# A nanobody against a bacterial polyketide cyclase

Target, a bacterial polyketide cyclase (possibly one domain of it): MLAAGLVLAMLVSGAPLDPREPGEHSVVYRVDTVISAPQERIYGLLTDFPGYASWNPWVTRAEGGTSPGDEVKVDVILGSTKMAAKHTVLNGVPGRRFCWKDAGWNAWFVYGQRCRTLTTQPDGTVLVSNELLIDGILSGGADHFMGKAMRDGMQAENAALKRIAES

Starting nanobody: QWQLVESGGGLVQAGGSLRLSCTASGFTIRFSDMGWYRQTAGNEREWVAFINTRGSTIYADSVKGRFTISRDNAKNTVYLQMNSLKPEDTAVYYCATVRYDGGITLSWGQGTPVTVSS

The predicted pose of the binder on its target:
Amino acid sequence: MLAAGLVLAMLVSGAPLDPREPGEHSVVYRVDTVISAPQERIYGLLTDFPGYASWNPWVTRAEGGTSPGDEVKVDVILGSTKMAAKHTVLNGVPGRRFCWKDAGWNAWFVYGQRCRTLTTQPDGTVLVSNELLIDGILSGGADHFMGKAMRDGMQAENAALKRIAES
Amino acid sequence: QWQLVESGGGLVQAGGSLRLSCTASGFTIRFSDMGWYRQTAGNEREWVAFINTRGSTIYADSVKGRFTISRDNAKNTVYLQMNSLKPEDTAVYYCATVRYDGGITLSWGQGTPVTVSS
Repeated sequence: MLAAGLVLAMLVSGAPLDPREPGEHSVVYRVDTVISAPQERIYGLLTDFPGYASWNPWVTRAEGGTSPGDEVKVDVILGSTKMAAKHTVLNGVPGRRFCWKDAGWNAWFVYGQRCRTLTTQPDGTVLVSNELLIDGILSGGADHFMGKAMRDGMQAENAALKRIAES
Repeated sequence: QWQLVESGGGLVQAGGSLRLSCTASGFTIRFSDMGWYRQTAGNEREWVAFINTRGSTIYADSVKGRFTISRDNAKNTVYLQMNSLKPEDTAVYYCATVRYDGGITLSWGQGTPVTVSS
């Protein structure tokens, strides 16, 4: 009678912390950059939120935790627009992949997810993949009106990360 | 200067139908996500429906199956077909466009009142 195990498994499986895969209406931006620095140093820069103000041209202030489920508050300059945003850290791979999702608007209307993935290459350099997924019914509008600024910001962010990591 | 103008509101008996229109000027809706909200006295506006640029739609649970949002880009107009109306649908109905400058926000028309009598 009591399927407590099944009900409990369903309650525990509320995996809102797993990164989302692209769907039919998803928009995906990706910027890849090769950085000549140790993977641990690059990951440390990406997860050192207080340090963002010193190097990050897009995210000018960040504070929060780095564990899945932690909140991250950021100040962002997108084109000429300054915005404040909240993010939730998603499941990743320590030292190799760090993801967060937008914690602002209801995901039914717009969902934003950012993942940075680090791959050490045979020559000792690190490929840094910076991916932004925009999903939901408003993804097309977000892409049309904000897409260039988001792509430009991601490119500038990767370039700045490369500069500081290699110095 | 942009503007949204709603029309088609009025008095209707429960079970009846109305078609609301929202005509935009100063911008084209072709590239805009559009929606409808409604407001009763003393309450915040509540979401009713959205339609994106590709024609995909999503509805509030309270209106699913009764209301249909549609768009006619050539006429720069969005519609809300309201069927099987109930007294609790009585509200001022606002057309909305999603704005993307300064984040994702909403801009509104002036509203069209709808009264559903029992």

The site is largely hydrophobic. From the binder's CDR3, Tyr100 lies against target Gly141, Ala142, Phe145 and Met146, while Ile104 meets target Trp105 and Val110 and hydrogen-bonds to Trp105 through its backbone. Binder Asp33 and Val98 rest on target Leu138, and binder Trp47 and Phe50 on target Phe109. In CDR2, Asn52 and Ile58 share target Ile137.

Numbering is sequential along each chain and follows no antibody scheme. All structures and binding outcomes here are computed, and none has been tested by experiment. Each variant adds mutations to the best binder so far, called the template.

## The CDR loops and the target's helical face

Binder Tyr100 covers target Gly141, Ala142, Phe145 and Met146. Does Y100M undermine what the template already does well?

Result: Yes, it undermines predicted binding, and the template stays. The variant has no dependable pose. A thin, flexible methionine probably cannot cover this helical surface as a broad ring does.

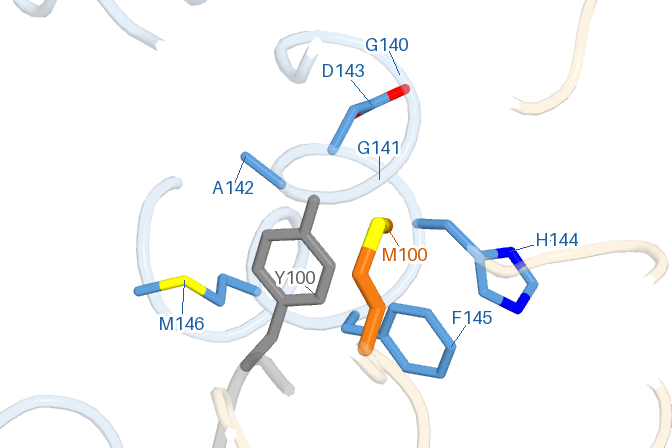
Y100M laid onto the template's pose near target Gly141, Ala142, Phe145 and Met146, with the old side chain gray, the new one orange and target residues blue. In every panel, a dashed line is a polar contact in that particular model; the discussion ignores those that don't recur across predictions.

Binder Ser56 grazes target Ile137, and Ile58 rests on target Trp108 and Ile137. What verdict describes the consequence of S56D/I58L?

Result: Improvement, as predicted, and both mutations enter the template. Asp56 still only grazes Ile137, while Leu58 keeps Ile137 and trades Trp108 for target Phe109. Leucine branches farther from the backbone and may fit this patch better, although the pair leaves the credit undivided.

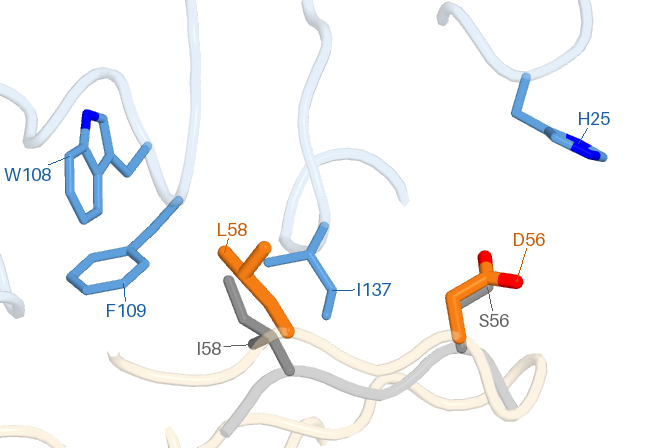
S56D/I58L beside target His25, Trp108, Phe109 and Ile137.

Binder Phe31 brushes target Phe145, and Gly102 just reaches target Thr81 and Met83. Does F31I/G102K make the nanobody bind better?

Result: Yes, predicted binding goes up, and both are carried forward. Ile31 and Lys102 keep the same faint contacts. Elsewhere, binder Ile104 gains target Met146, and binder Arg54 loses its contact with target His25. A small resettling of the loops may be responsible, but neither mutation can be singled out.

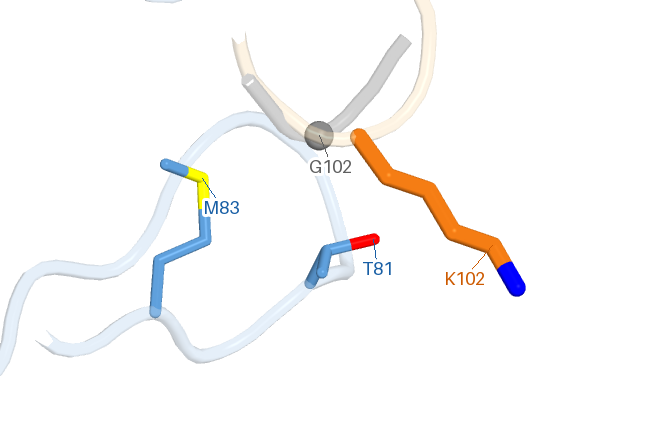
G102K beside target Thr81 and Met83.

Binder Arg30, in CDR1, makes no lasting contact with the target. Does R30S make this a better binder?

Result: No, it is predicted to be about the same, so the template keeps arginine. Ser30 also stays clear of the target, which probably explains why removing the charge matters little.

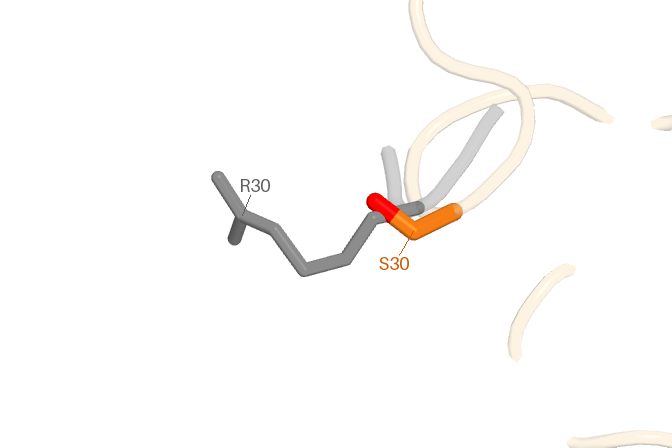
R30S, with no target residue close enough to be drawn.

## The patches around target Val110 and Ile137

Binder Asp101 skims target Thr81, while Ile104 sits against target Trp105, Val110 and Met146. How, does D101R/I104K change binding?

Result: It severely erodes predicted binding, and the template is unchanged. No reliable pose emerges. Burying a lysine's charge among three hydrophobic side chains is a likely cost, though the charge reversal at 101 may contribute.

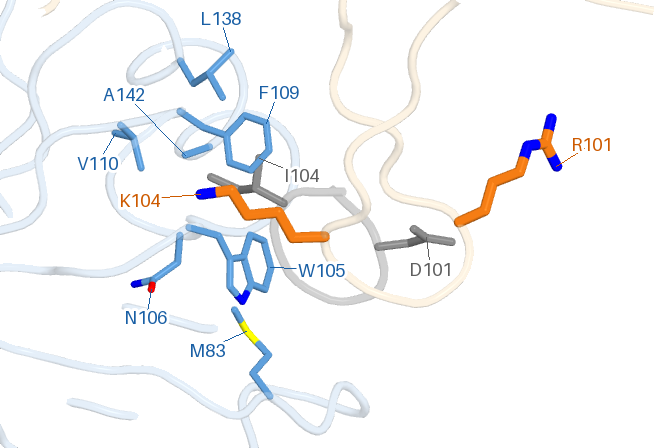
D101R/I104K with target Met83, Trp105, Asn106 and Val110.

Binder Val98 leans on target Leu138, and Ile104 on target Trp105, Val110 and Met146. Does V98W/I104Y undermine the template's fit?

Result: Yes, modelled binding is far worse, and the pair is dropped. The binder cannot be placed with confidence. Both mutations put large rings where compact, branched side chains sit, so crowding at either position is plausible.

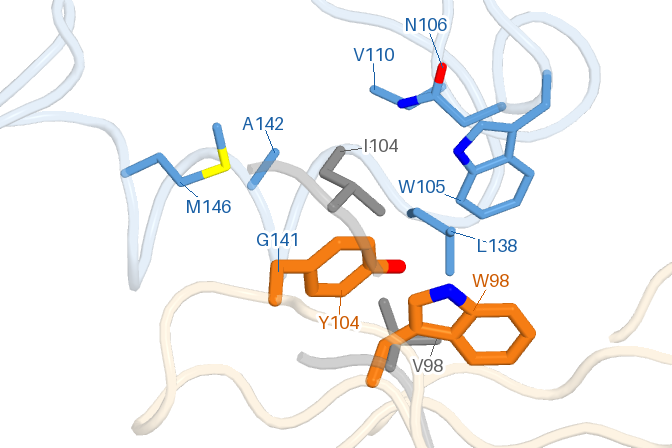
V98W/I104Y laid onto the template's pose near target Trp105, Val110, Leu138 and Met146.

Binder Thr57 lightly touches target Ile137. What effect does T57M have on binding?

Result: None, to judge by the prediction, and threonine stays. Met57 remains at the fringe of Ile137, so its longer side chain appears to add little. Binder Ile31 gains packing against target Phe145, while Ile104 loses its packing against target Trp105.

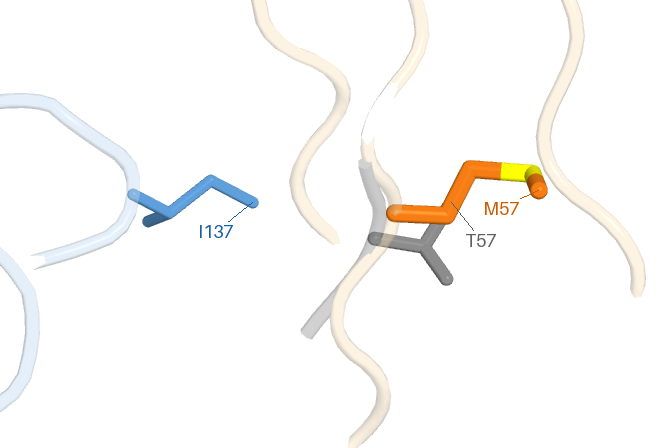
T57M beside target Ile137.

Binder Asn52 lies against target Ile137 and hydrogen-bonds to its backbone, while Leu58 contacts target Phe109 and Ile137. Does N52Y/L58F strengthen binding?

Result: No, it is predicted to bind far worse and is set aside. There is no trustworthy pose to inspect. Tyrosine probably cannot reproduce the short amide's hydrogen bond, and two new rings may overfill the space around Ile137.

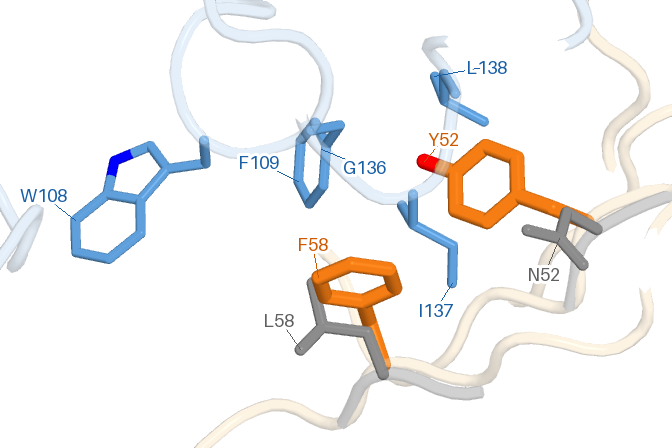
N52Y/L58F laid onto the template's pose near target Trp108, Phe109, Ile137 and Leu138.

## CDR3 and its neighbours

Binder Asp33 rests on target Leu138, and Tyr100 on target Gly141, Ala142, Phe145 and Met146. Is the D33V/Y100W variant a better binder?

Result: No, a much worse one by prediction, with no settled pose, and the template stands. Adding hydrophobic surface does not suffice. Tryptophan may be too large for tyrosine's place, or Asp33 may help organize the loops in a way valine cannot.

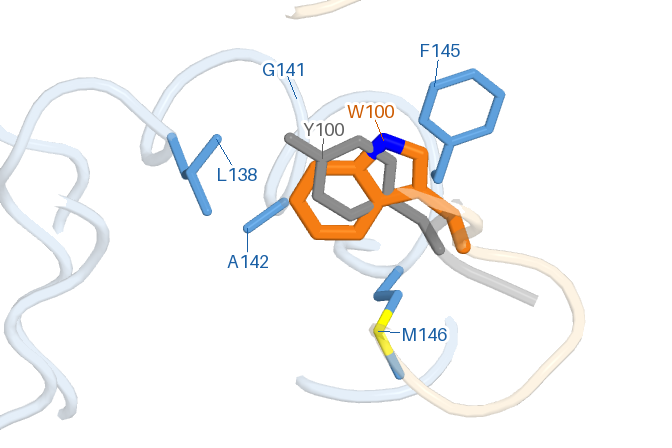
Y100W with target Leu138, Gly141, Ala142, Phe145 and Met146.

Binder Arg54 grazes target Gly140, and Gly103 skirts target Leu78, Met83 and Met146. Briefly, what does R54E/G103S do to binding?

Result: It sharply erodes computed binding and is not kept. No convincing pose is found, and the faint original contacts do not explain so large a loss. Glycine may permit a CDR3 shape that serine resists, or the charge reversal at 54 may be costly.

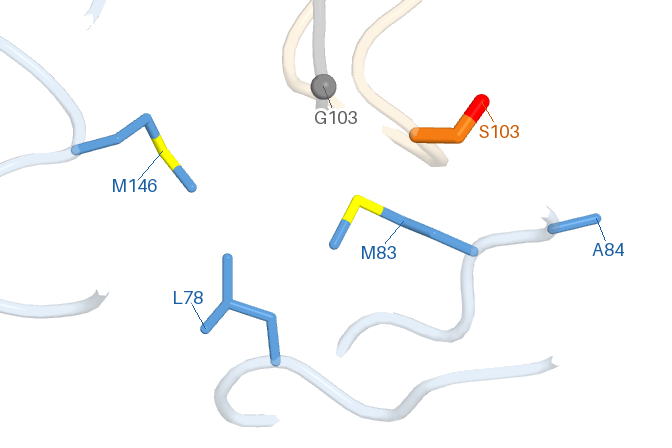
G103S near target Leu78, Met83, Ala84 and Met146.

Binder Thr105 only brushes the target's Trp105. Does T105S undermine the template's hold?

Result: No, it keeps pace in the prediction, and the template retains threonine. Ser105 makes the same light contact, and binder Trp47 picks up target Trp108. The lost methyl group seems to contribute little.

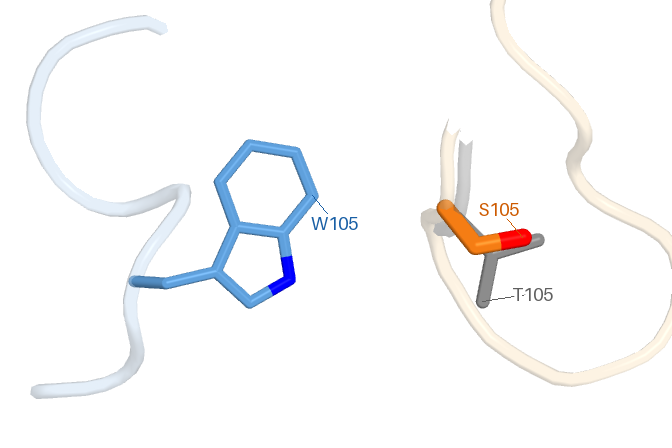
T105S beside target Trp105.

Binder Tyr100 spans target Gly141, Ala142, Phe145 and Met146, while Lys102 skims target Thr81 and Met83. Which word sums up Y100R/K102S?

Result: Decline, a steep one in predicted binding, so neither is adopted. The pose is unresolved. Charged arginine is probably a poor substitute for a ring on this nonpolar surface, although the effect of Ser102 cannot be separated.

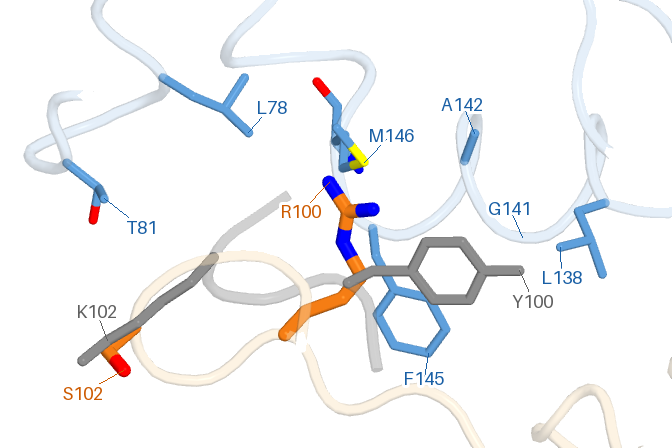
Y100R/K102S laid onto the template's pose near target Thr81, Gly141, Ala142, Phe145 and Met146.

Binder Leu58 sits on target Phe109 and Ile137, and Lys102 at the edge of target Thr81 and Met83. Does L58K/K102W help the nanobody bind?

Result: No, it is expected to bind far worse, and the template stays. Trp102 spreads over target Leu78, Thr81, Met83, Met146 and Ala149. Lys58 keeps Ile137 and hydrogen-bonds to the backbone of target Trp108, which binder Trp47 now also touches. However, position 58 leaves Phe109, and binder Ile104 loses Met146. A charge on the hydrophobic patch, or tryptophan competing with Ile104, may outweigh the added contacts.

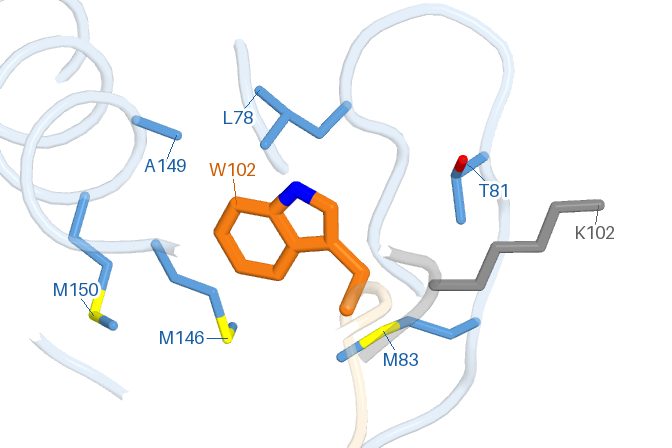
K102W among target Leu78, Thr81, Met83, Met146 and Ala149.

Binder Thr57 just reaches target Ile137, and Tyr100 covers target Gly141, Ala142, Phe145 and Met146. Does T57Y/Y100L make a better binder?

Result: No, the prediction is a far worse one, lacking a reliable pose, and it is discarded. Leucine, like methionine, may lack the flat surface that position 100 seems to need. The new bulk at 57 could also interfere.

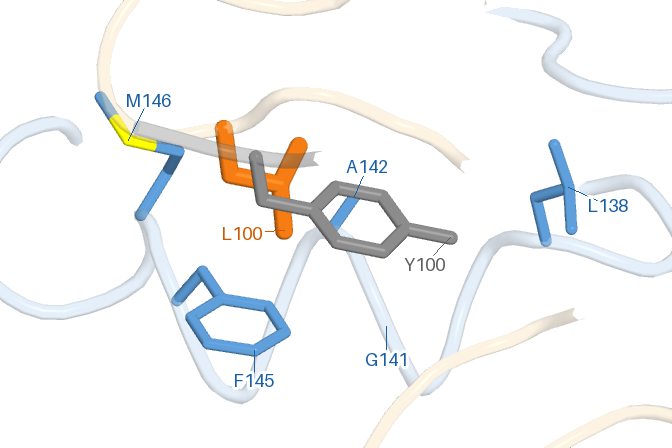
Y100L with target Leu138, Gly141, Ala142, Phe145 and Met146.

## CDR2 and target Phe109

Binder Phe50 contacts target Phe109 and Ile137, while Asn52 rests on Ile137 and hydrogen-bonds to its backbone. In short, how does F50Y/N52W alter binding?

Result: It greatly weakens modelled binding, and the template holds. No firm pose results. As with tyrosine at 52, a large ring probably sacrifices the hydrogen bond and crowds Ile137. The added hydroxyl at 50 may also be hard to bury.

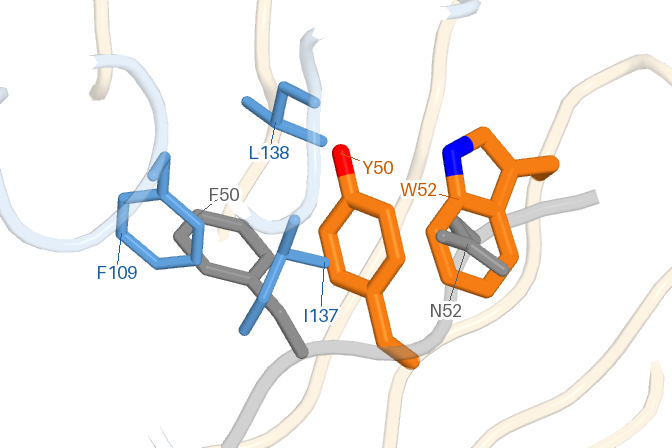
F50Y/N52W beside target Phe109, Ile137 and Leu138.

Binder Thr53 has no consistent contact with the target. Does T53S undermine what the template does well?

Result: No, it builds on it, improving predicted binding, and Ser53 joins the template. Serine makes no steady contact either, but binder Ile31 now settles against target Phe145. The effect is presumably indirect, perhaps a smaller side chain letting neighbouring CDR1 adjust. That contact also appears with T57M without a benefit, so it is not a full explanation.

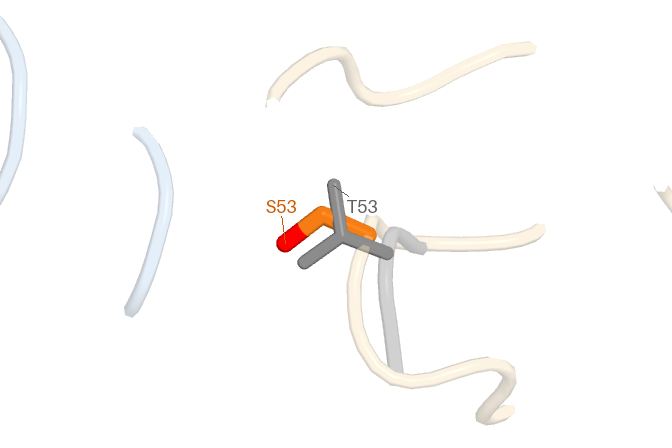
T53S, with no target residue near enough to be drawn.

Binder Arg30 stays clear of the target, while Leu58 lies on target Phe109 and Ile137. What verdict fits the effect of R30S/L58I?

Result: Decline, in the prediction, and the template keeps Arg30 and Leu58. Ser30 makes no steady contact. Ile58 retains Ile137 but swaps Phe109 for target Trp108, as in the starting design, and binder Asp56 closes in on Ile137. Since R30S alone is neutral on an earlier template, the return to isoleucine is the likelier cause.

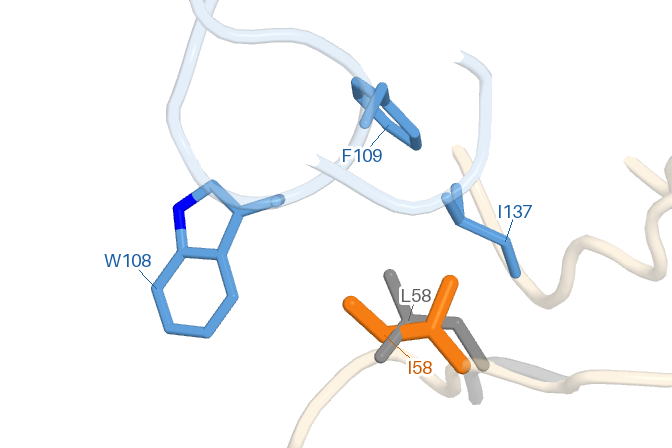
L58I beside target Trp108, Phe109 and Ile137.

Binder Phe50 rests against target Phe109, and Leu106 against target Trp105. Does F50K/L106I make the nanobody bind better?

Result: No, computed binding is far worse, and the pair is left behind. The binder shifts on the target. Lys50 hydrogen-bonds to the backbone of Phe109 and touches target Leu138, while Ile106 meets target Trp108 and Phe109. Binder Val98, Ile104 and Trp108 gain target Phe109, Leu78 and Trp108, respectively. In exchange, binder Ile31, Trp47 and Asn52 lose their packing against target Phe145, Phe109 and Ile137. Replacing a central ring with a charge plausibly drives the shift, though L106I may share in it.

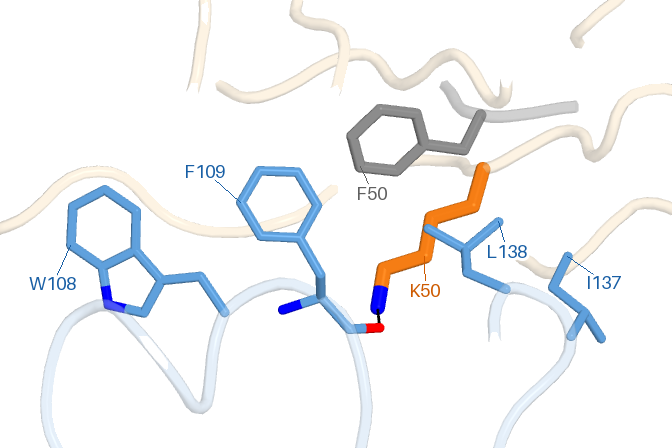
F50K with target Trp108, Phe109, Ile137 and Leu138.

## The whole interface

The best design carries F31I/T53S/S56D/I58L/G102K. It is predicted to bind far better than the starting nanobody, with moderate confidence in the modelled interface.

Final nanobody: QWQLVESGGGLVQAGGSLRLSCTASGFTIRISDMGWYRQTAGNEREWVAFINSRGDTLYADSVKGRFTISRDNAKNTVYLQMNSLKPEDTAVYYCATVRYDKGITLSWGQGTPVTVSS

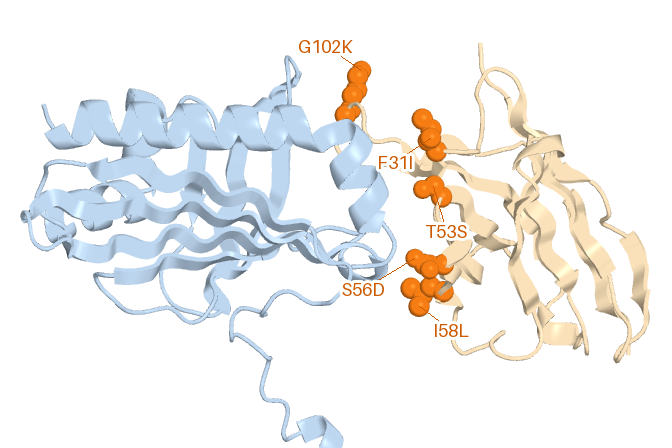
The final complex, with the target pale blue, the binder pale orange and side chains that differ from the start as orange spheres.

The predictions favor closely fitted, mostly nonpolar side chains on this site. In CDR3, that means Tyr100 across target Gly141, Ala142, Phe145 and Met146; methionine alone does worse there, as does every pair that replaces the tyrosine. Aliphatic residues surround it: Val98 joins binder Asp33 on target Leu138, Leu106 meets target Trp105, and Ile104 contacts target Asn106, Val110 and Met146 while its backbone hydrogen-bonds to Trp105.

Around target Phe109 and Ile137, the favored binder has aromatic Trp47 and Phe50, leucine apparently in preference to isoleucine at 58, and a small hydrogen-bonding Asn52. At the rim, binder Ile31 and Lys102 end up against target Phe145 and Met83, and a small Ser53 helps without steady contact. Binder positions 30, 57 and 105 tolerate the single mutations tried.

The predictions argue against charges at binder positions 50, 58, 100 and 104, against larger rings at 52, 98 and 104, and against changing Arg54 and Gly103 together. These cautions come from paired mutations, so each is provisional. Extra contacts appear to be worth little here when they displace the existing hydrophobic fit.